The site on 1,4-dihydroxy-2-naphthoyl-CoA hydrolase, a bacterial enzyme, poses a mixed chemical problem. It offers strand backbone that needs hydrogen-bond partners, hydrophobic side chains that favor burial, and charged groups that are costly to strip of water. A binder has to accommodate all of them with one fold.

Target sequence: MENFRFSIPYTVRVADINYGGHVSNAAVLSFFQDARIAYLGHLGDFSELDIGGCGIILPEAQVRYLAEMFLGQQLEIGVRVSELRNSSFIMSYRIERGGAAVAEGTTSLVAFDYQSRRPVRLPGPFRRAVTAFEGF

Starting 92-residue minibinder: MRRLKKIIVKVRKEDADGNVADDEFPISPEDGNQDAVVEVFRRLYDADVENENPLIVEELAEIADLSQPGPDLNGRPTTLSIHLDLEWEDEN

Computed backbone of the complex, before any changes:
Amino acid sequence: MENFRFSIPYTVRVADINYGGHVSNAAVLSFFQDARIAYLGHLGDFSELDIGGCGIILPEAQVRYLAEMFLGQQLEIGVRVSELRNSSFIMSYRIERGGAAVAEGTTSLVAFDYQSRRPVRLPGPFRRAVTAFEGF
Amino acid sequence: MRRLKKIIVKVRKEDADGNVADDEFPISPEDGNQDAVVEVFRRLYDADVENENPLIVEELAEIADLSQPGPDLNGRPTTLSIHLDLEWEDEN
Repeated sequence: MENFRFSIPYTVRVADINYGGHVSNAAVLSFFQDARIAYLGHLGDFSELDIGGCGIILPEAQVRYLAEMFLGQQLEIGVRVSELRNSSFIMSYRIERGGAAVAEGTTSLVAFDYQSRRPVRLPGPFRRAVTAFEGF
Repeated sequence: MRRLKKIIVKVRKEDADGNVADDEFPISPEDGNQDAVVEVFRRLYDADVENENPLIVEELAEIADLSQPGPDLNGRPTTLSIHLDLEWEDEN
């Protein structure tokens, strides 16, 4: 997938389908989450709850809906970090079906201390892993 | 310890022609409408972080579903943007 060094396969499931017979709008954000979890695990010993001594919060999402998706379709979900800041980062997503884009989006994520409920700086090991993988 | 005072949910919808519709939904503990959005506030307000992060994608997905976005009837692109603006206060 162009501009994405990492992607996961996904097959559309019954749980993703709304009453109208197509993938629900909410399911697209869950597809992004699946890719994000896999990406973090691929970088190292990271998860949504632990990026090297702190967690994350997700205060912002954007989805561009390009085409409807249906039960049993095989998707490829690309994910990358497109920007690193001091305490936050932007992830970008692209979903393809047969090489054609069906959805795109971004999520803003903030390194966060759940105990004090405050943003913190991105942990150094996480920043280095992202920088090495993405080629910044 | 900081305590969540309220959430301002900011939603932007853009259609294939570039028309933009913006909405804001303030949420506090006293609001009883929009069950999915109230549930987001309840999780953040009561904040038991030992088990779950309340600002994970499920909360944003529920807001997206309530907004009912998707490609238009002719399959042309649409865009949904959701931003949660969190107002905190100190517990002293």

All structures and binding outcomes here were estimated computationally and have not been measured.

At the start, the binder's third strand paired with the target backbone, with T78, L80, I82 and L84 hydrogen-bonded to target Y65, V63, A61 and P59, respectively. Binder P71 lay against target residues 65 to 68, W88 against target F112 and R117, and the N-terminus against target R117 and R118. This was the initial working design.

The first design combined D46->Q and D90->Q, replacing binder aspartates that had no stable contact with the target. With these substitutions, the binder was predicted to bind as before. Neither glutamine found a partner, so the charges apparently mattered little in this pose, and neither change was kept.

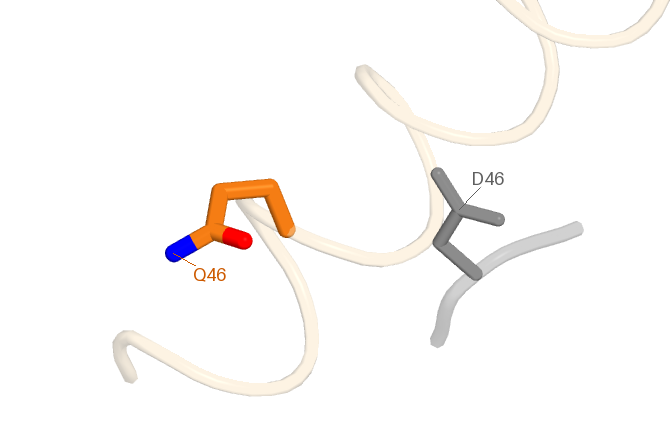
D46->Q with the old binder overlaid on the new pose, the old side chain gray and the new one orange; target residues, blue in these close-ups, are too distant to appear. In every panel, a dashed line is a polar contact in that particular model; the text counts only contacts that most of the models share.

Next came N53->Q in the binder's second helix and P69->V in the following loop. N53 had no lasting contact, and P69 only grazed target N25. Compared with the working design, the pair showed a gain in predicted affinity. V69 packed against target N25 and Y65 and hydrogen-bonded to N25 through its backbone, while Q53 brushed target L49 and Y114. The pose shifted, bringing binder I56 and V57 to target L58 and the binder's L44 backbone to target R117. Replacing proline frees a backbone NH and loosens the loop, which may have helped, though neither substitution was tested alone. This became the working design.

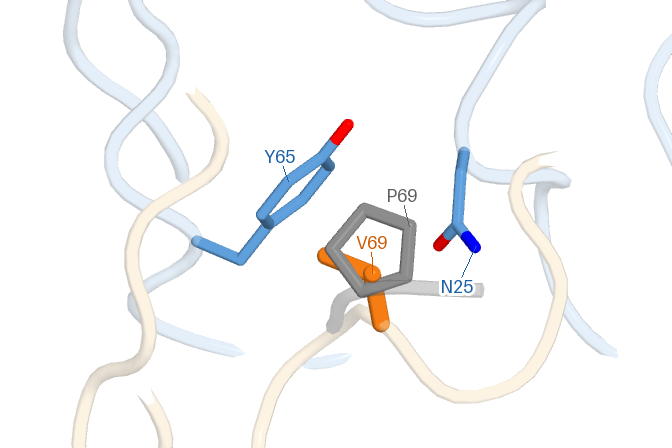
P69->V beside target N25 and Y65.

D65->I, in the second helix, was paired with L73->P in the loop, both at binder positions without steady target contact. Following these substitutions, modelled binding was impaired. I65 reached target L29 and binder D90 formed a salt bridge with target R118, but P73 made no contact, and the newly acquired links to target L58 and R117 disappeared. Either change could have displaced the helix, and both were discarded.

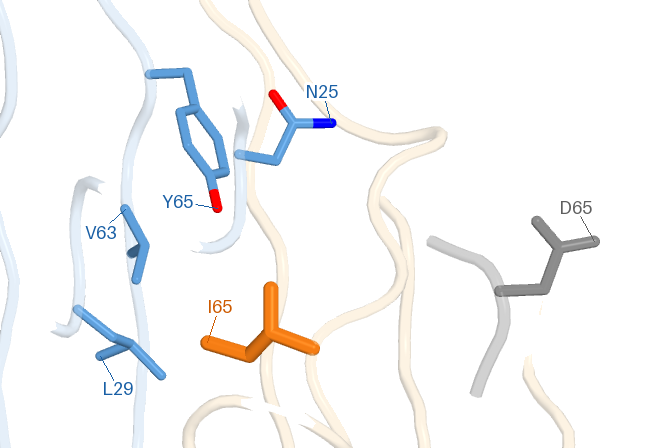
D65->I with target N25, L29, V63 and Y65, the old binder overlaid on the new pose.

P71->Y replaced the binder proline nestled against target Y65, L66, A67 and E68. The substitution severely compromised predicted affinity, and no reliable pose emerged. A compact ring that also restrains the backbone probably suited this spot better than a bulky aromatic, so proline stayed.

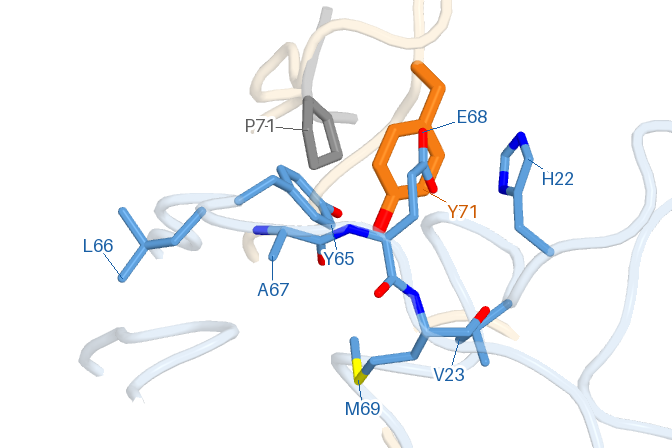
P71->Y overlaid on the earlier pose, with target H22, V23 and Y65 through M69.

Another design joined R3->Q with I56->P. Binder R3 had only skimmed target R117, while I56 packed on target L58 from the second helix. This binder was expected to bind far less readily, and it could not be placed with confidence. Proline tends to disrupt helices, making it the likelier cause, but the pairing left that unproven. Both were dropped.

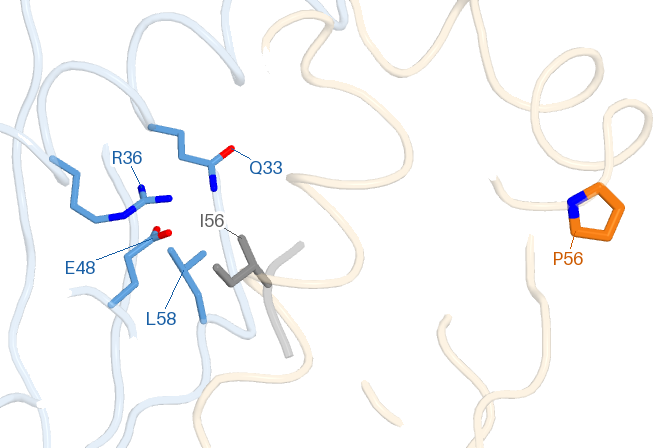
I56->P overlaid on the earlier pose, with target Q33, R36, E48 and L58.

E50->D shortened a binder loop residue that made no regular contact with the target. Relative to the working design, predicted affinity was essentially unchanged. The aspartate had the same charge and likewise no partner, and it was not adopted.

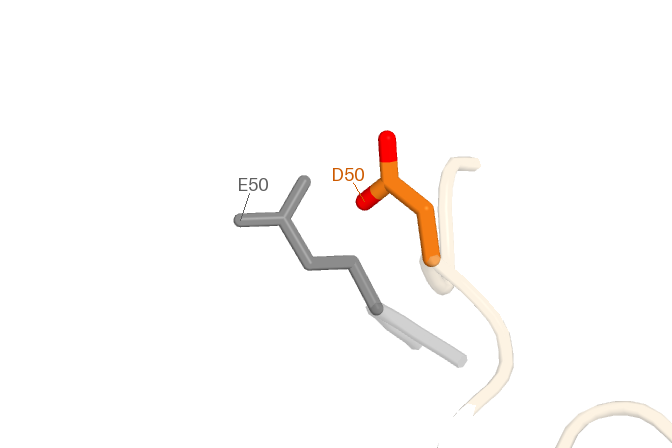
E50->D, with no target residue near enough to draw.

S81->M changed a serine on the binder's pairing strand that hydrogen-bonded to target Q62. Afterward, the complex showed about the same computed binding. Methionine packed against Q62, and the bond from binder L44 to target R117 was lost. Packing plausibly made up for the missing polar contact. The working design retained serine.

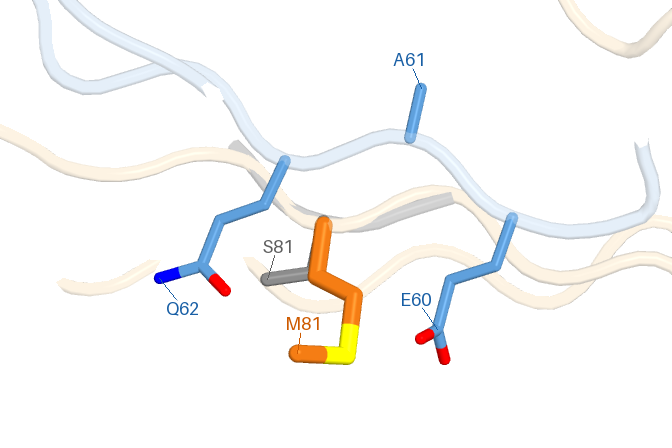
S81->M beside target E60, A61 and Q62.

L55->Q and L80->I were tried together. Binder L55 packed on target I57 and shared a backbone hydrogen bond with target L58, while L80 paired with target V63 and rested on Y65. The substitutions weakened predicted affinity. I80 preserved the leucine's contacts, but Q55 merely brushed target Q33. Binder E62 reached target A26, while I56 and V57 left target L58 and L44 left R117. Putting a polar amide against a hydrophobic patch was a plausible cause, although I80 could have contributed. Neither was kept.

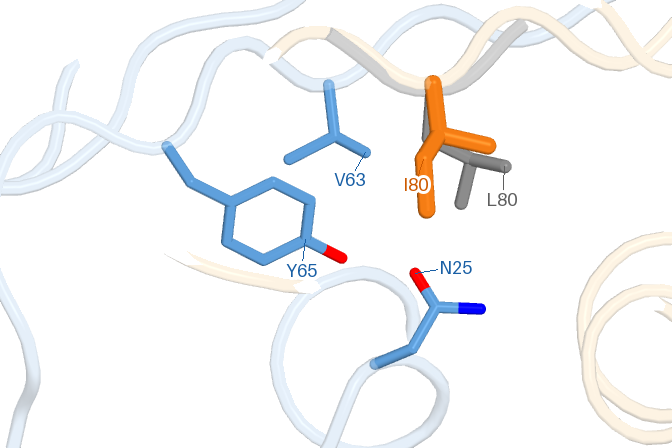
L80->I with target N25, V63 and Y65.

R42->K altered a residue in the binder's first helix with no persistent contact, and the accompanying L86->F enlarged a strand residue that just reached target I57. Carrying both, the binder was predicted to bind about as readily as before. K42 made no steady contact and F86 only grazed target I57 and P59, apparently adding little buried surface. The working design stood.

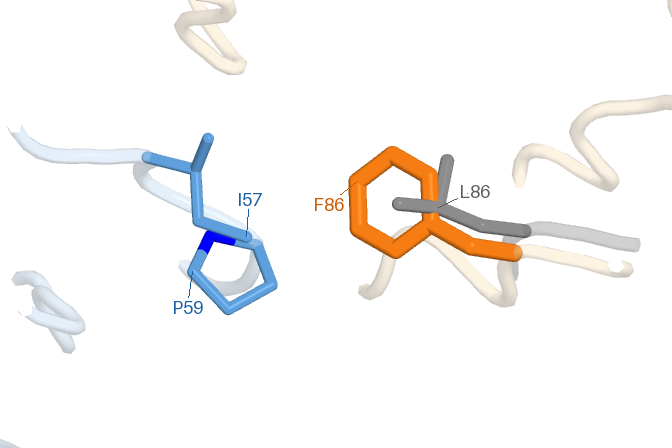
L86->F near target I57 and P59.

Y45->F and T78->D changed binder residues that hydrogen-bonded through their backbones, to target R117 and Y65 respectively. Against the working design, the pair showed a loss of modelled affinity. Both bonds survived, and binder E58 gained packing on target Q33, as did R76 on target Y65 and E68. However, binder L55 came off target I57, V57 lost its backbone bond to target L58, and L66 lost its bond to target N25. Aspartate favors strands less than threonine does, a possible explanation that this pair could not establish. Both were set aside.

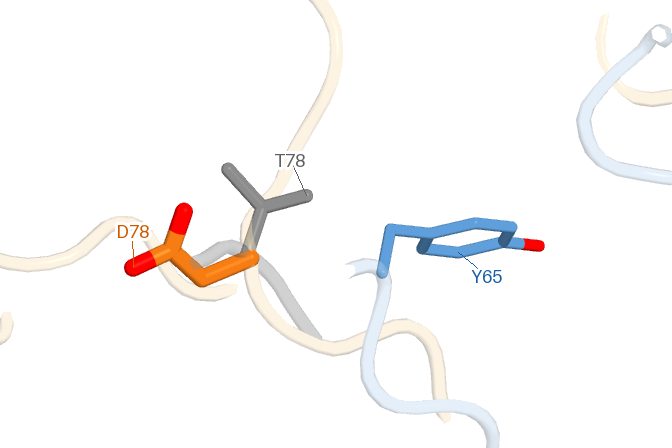
T78->D beside target Y65.

Q53->F and V57->F put aromatics on the second helix. Binder Q53 had lightly touched target L49 and Y114, and V57 had both packed on and backbone-bonded to target L58. Following the substitutions, predicted binding was little changed. F53 packed on target I56, I57 and L58, and F57 on target L29, Q33 and L58, while binder A61 and A64 also settled against the target. Yet the V57 backbone bond went, along with contacts from binder L44, L55 and E58. Gains and losses seemingly cancelled, and the pair was not retained.

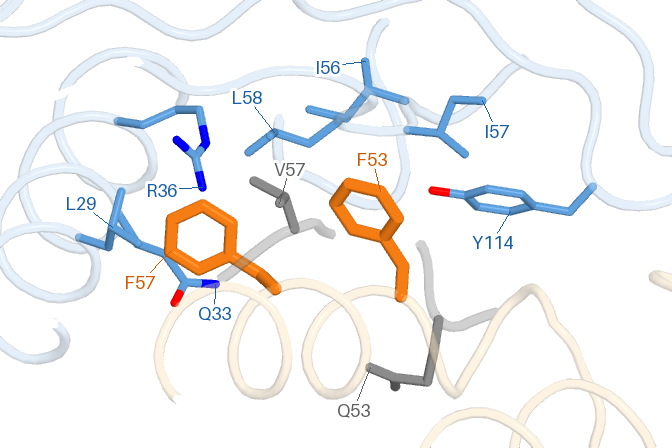
Q53->F and V57->F among target L29, Q33, R36, I56, I57, L58 and Y114.

L86->F was then tested alone, again replacing the binder leucine that skimmed target I57. It left computed affinity about where it was. The ring packed on target P59 this time, but the position appeared indifferent to the extra bulk, and leucine remained.

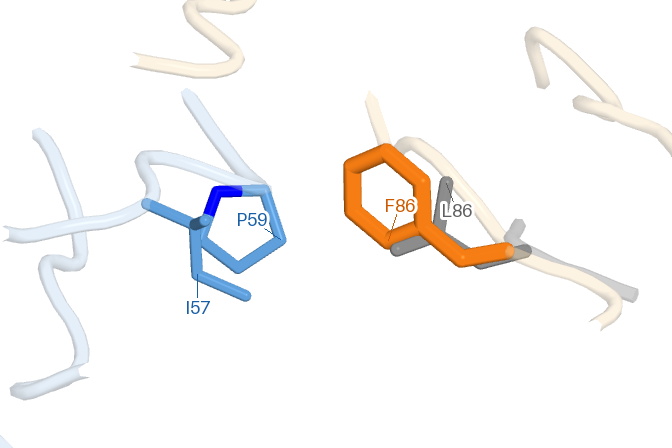
L86->F as a single substitution, with target I57 and P59.

E59->M replaced a glutamate in the binder's second helix that had no stable target contact. With it, the binder was predicted to bind far more readily. Methionine made no stable contact either, but the pose shifted. The binder's V49 backbone bonded to target R117 in place of L44, and N51 packed on target L49 and Y114, while L55 left target I57 and V57 lost its backbone bond to target L58. Direct contacts did not explain the gain. Swapping a charge for a helix-friendly hydrophobic residue may have changed how the helix sat. This became the working design.

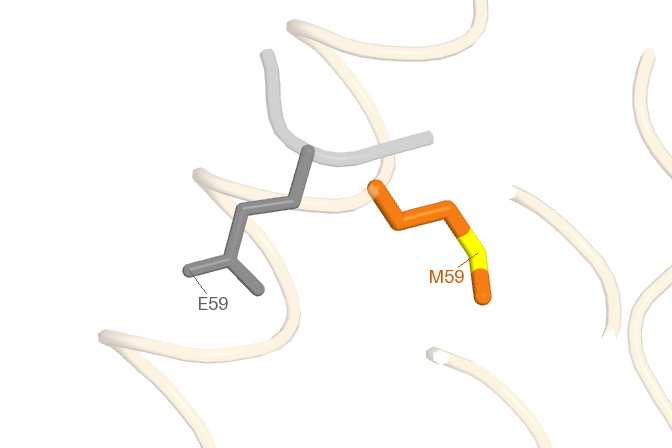
E59->M with the old binder overlaid on the new pose and no target residue in range.

P54->N removed a proline early in the second helix that now packed on target L49. Compared with the working design, predicted affinity fell. Asparagine hydrogen-bonded to target Q33 and binder E52 reached target Y114, but the recent V49 and N51 contacts vanished. The proline may have held this stretch in position, and it was retained.

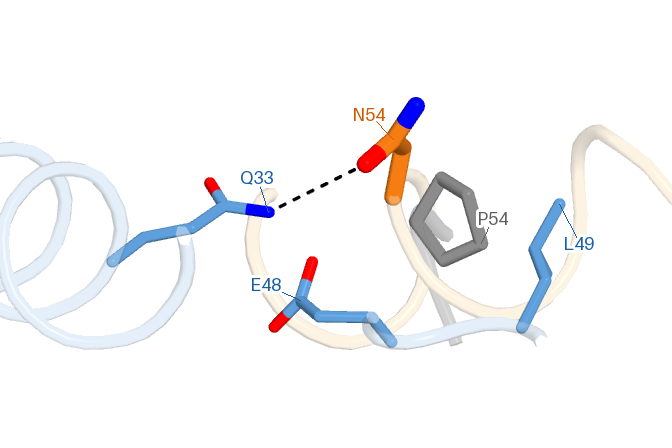
P54->N with target Q33, E48 and L49.

D65->I and S81->M then returned as a pair. By now binder D65 hydrogen-bonded to the backbone of target N25 and A26 and packed on A26, while S81 still bonded to target Q62. Following these substitutions, the complex showed improved modelled binding. I65 and binder A64 packed on target A26, M81 lay across target E60 and Q62, and binder H83 hydrogen-bonded to E60. Some packing by binder A61, A64 and P71 was lost. Earlier, M81 alone had been neutral and I65 had been part of a weaker design, so the benefit probably depended on the new pose or on the combination. Both entered the working design.

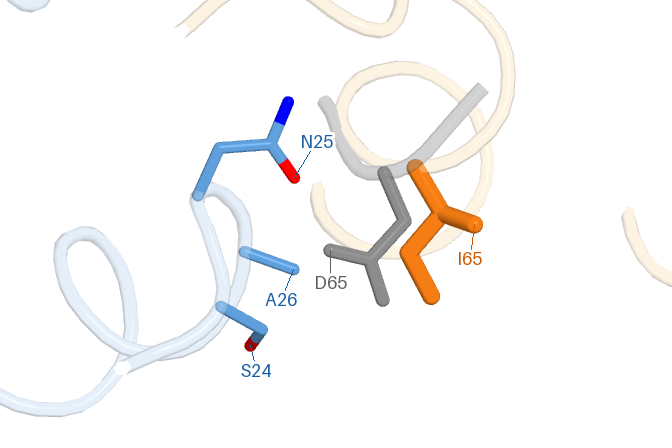
D65->I beside target S24, N25 and A26.

V57->L was combined with W88->N. Binder V57 now packed on target Q33, and W88 on target F112 and R117. The substitutions sharply reduced predicted affinity. L57 touched target L29 as well as Q33, and binder V49 and E52 gained packing, but N88 had no steady contact and binder R2 lost its backbone bond to target R117 and its packing on R118. Since position 57 had accepted phenylalanine in an earlier pair, losing the tryptophan's broad ring was the likelier cause, though it was not isolated. Both were rejected.

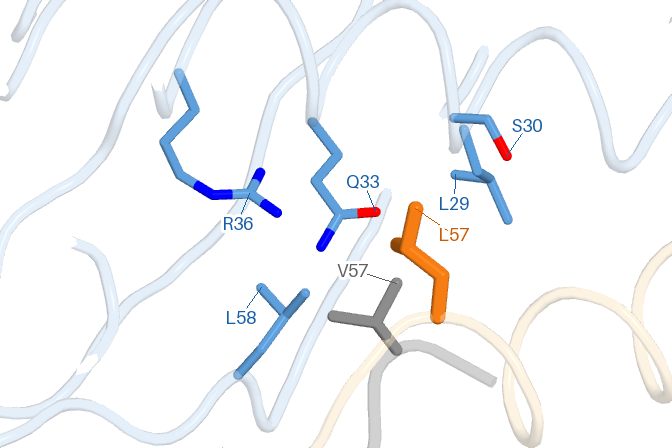
V57->L with target L29, S30, Q33, R36 and L58.

The best design overall carried N53->Q, E59->M, D65->I, P69->V and S81->M. It had a confidently modelled interface and was predicted to bind far better than the start.

Final sequence: MRRLKKIIVKVRKEDADGNVADDEFPISPEDGNQDAVVEVFRRLYDADVENEQPLIVEMLAEIAILSQVGPDLNGRPTTLMIHLDLEWEDEN

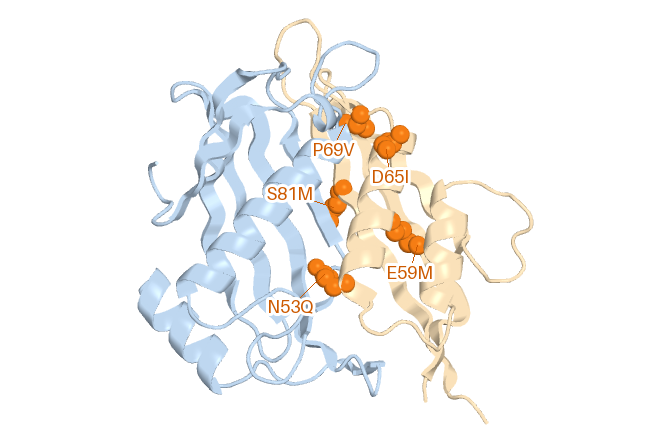
The final complex, with the target pale blue, the binder pale orange and the substituted side chains as orange spheres.

For this target, the predictions favor a binder strand whose positions 78, 80, 82 and 84 pair with the backbone from target Y65 to P59, with strand-friendly side chains and either serine or methionine at 81. They favor a compact proline at 71 beside target Y65 to E68, and a large aromatic at 88 against target F112 and R117. In the best model, binder R2, V49, E52 and D90 also engaged target R117 or R118, the latter pair through salt bridges.

Along the binder's second helix, the favored pattern was proline at 54, hydrophobic residues at 56 and 60 against target L58, and methionine at 59 despite its lack of direct contact. Q53 hydrogen-bonded to target E48 and L58, I65 covered target A26, and V69 met target N25 and Y65, although each arrived with a partner substitution. The predictions argue against tyrosine at 71 and asparagine at 54 and, less certainly, against proline at 56 or 73, glutamine at 55, aspartate at 78 and a small polar residue at 88. Extra bulk at 86 brought no predicted benefit.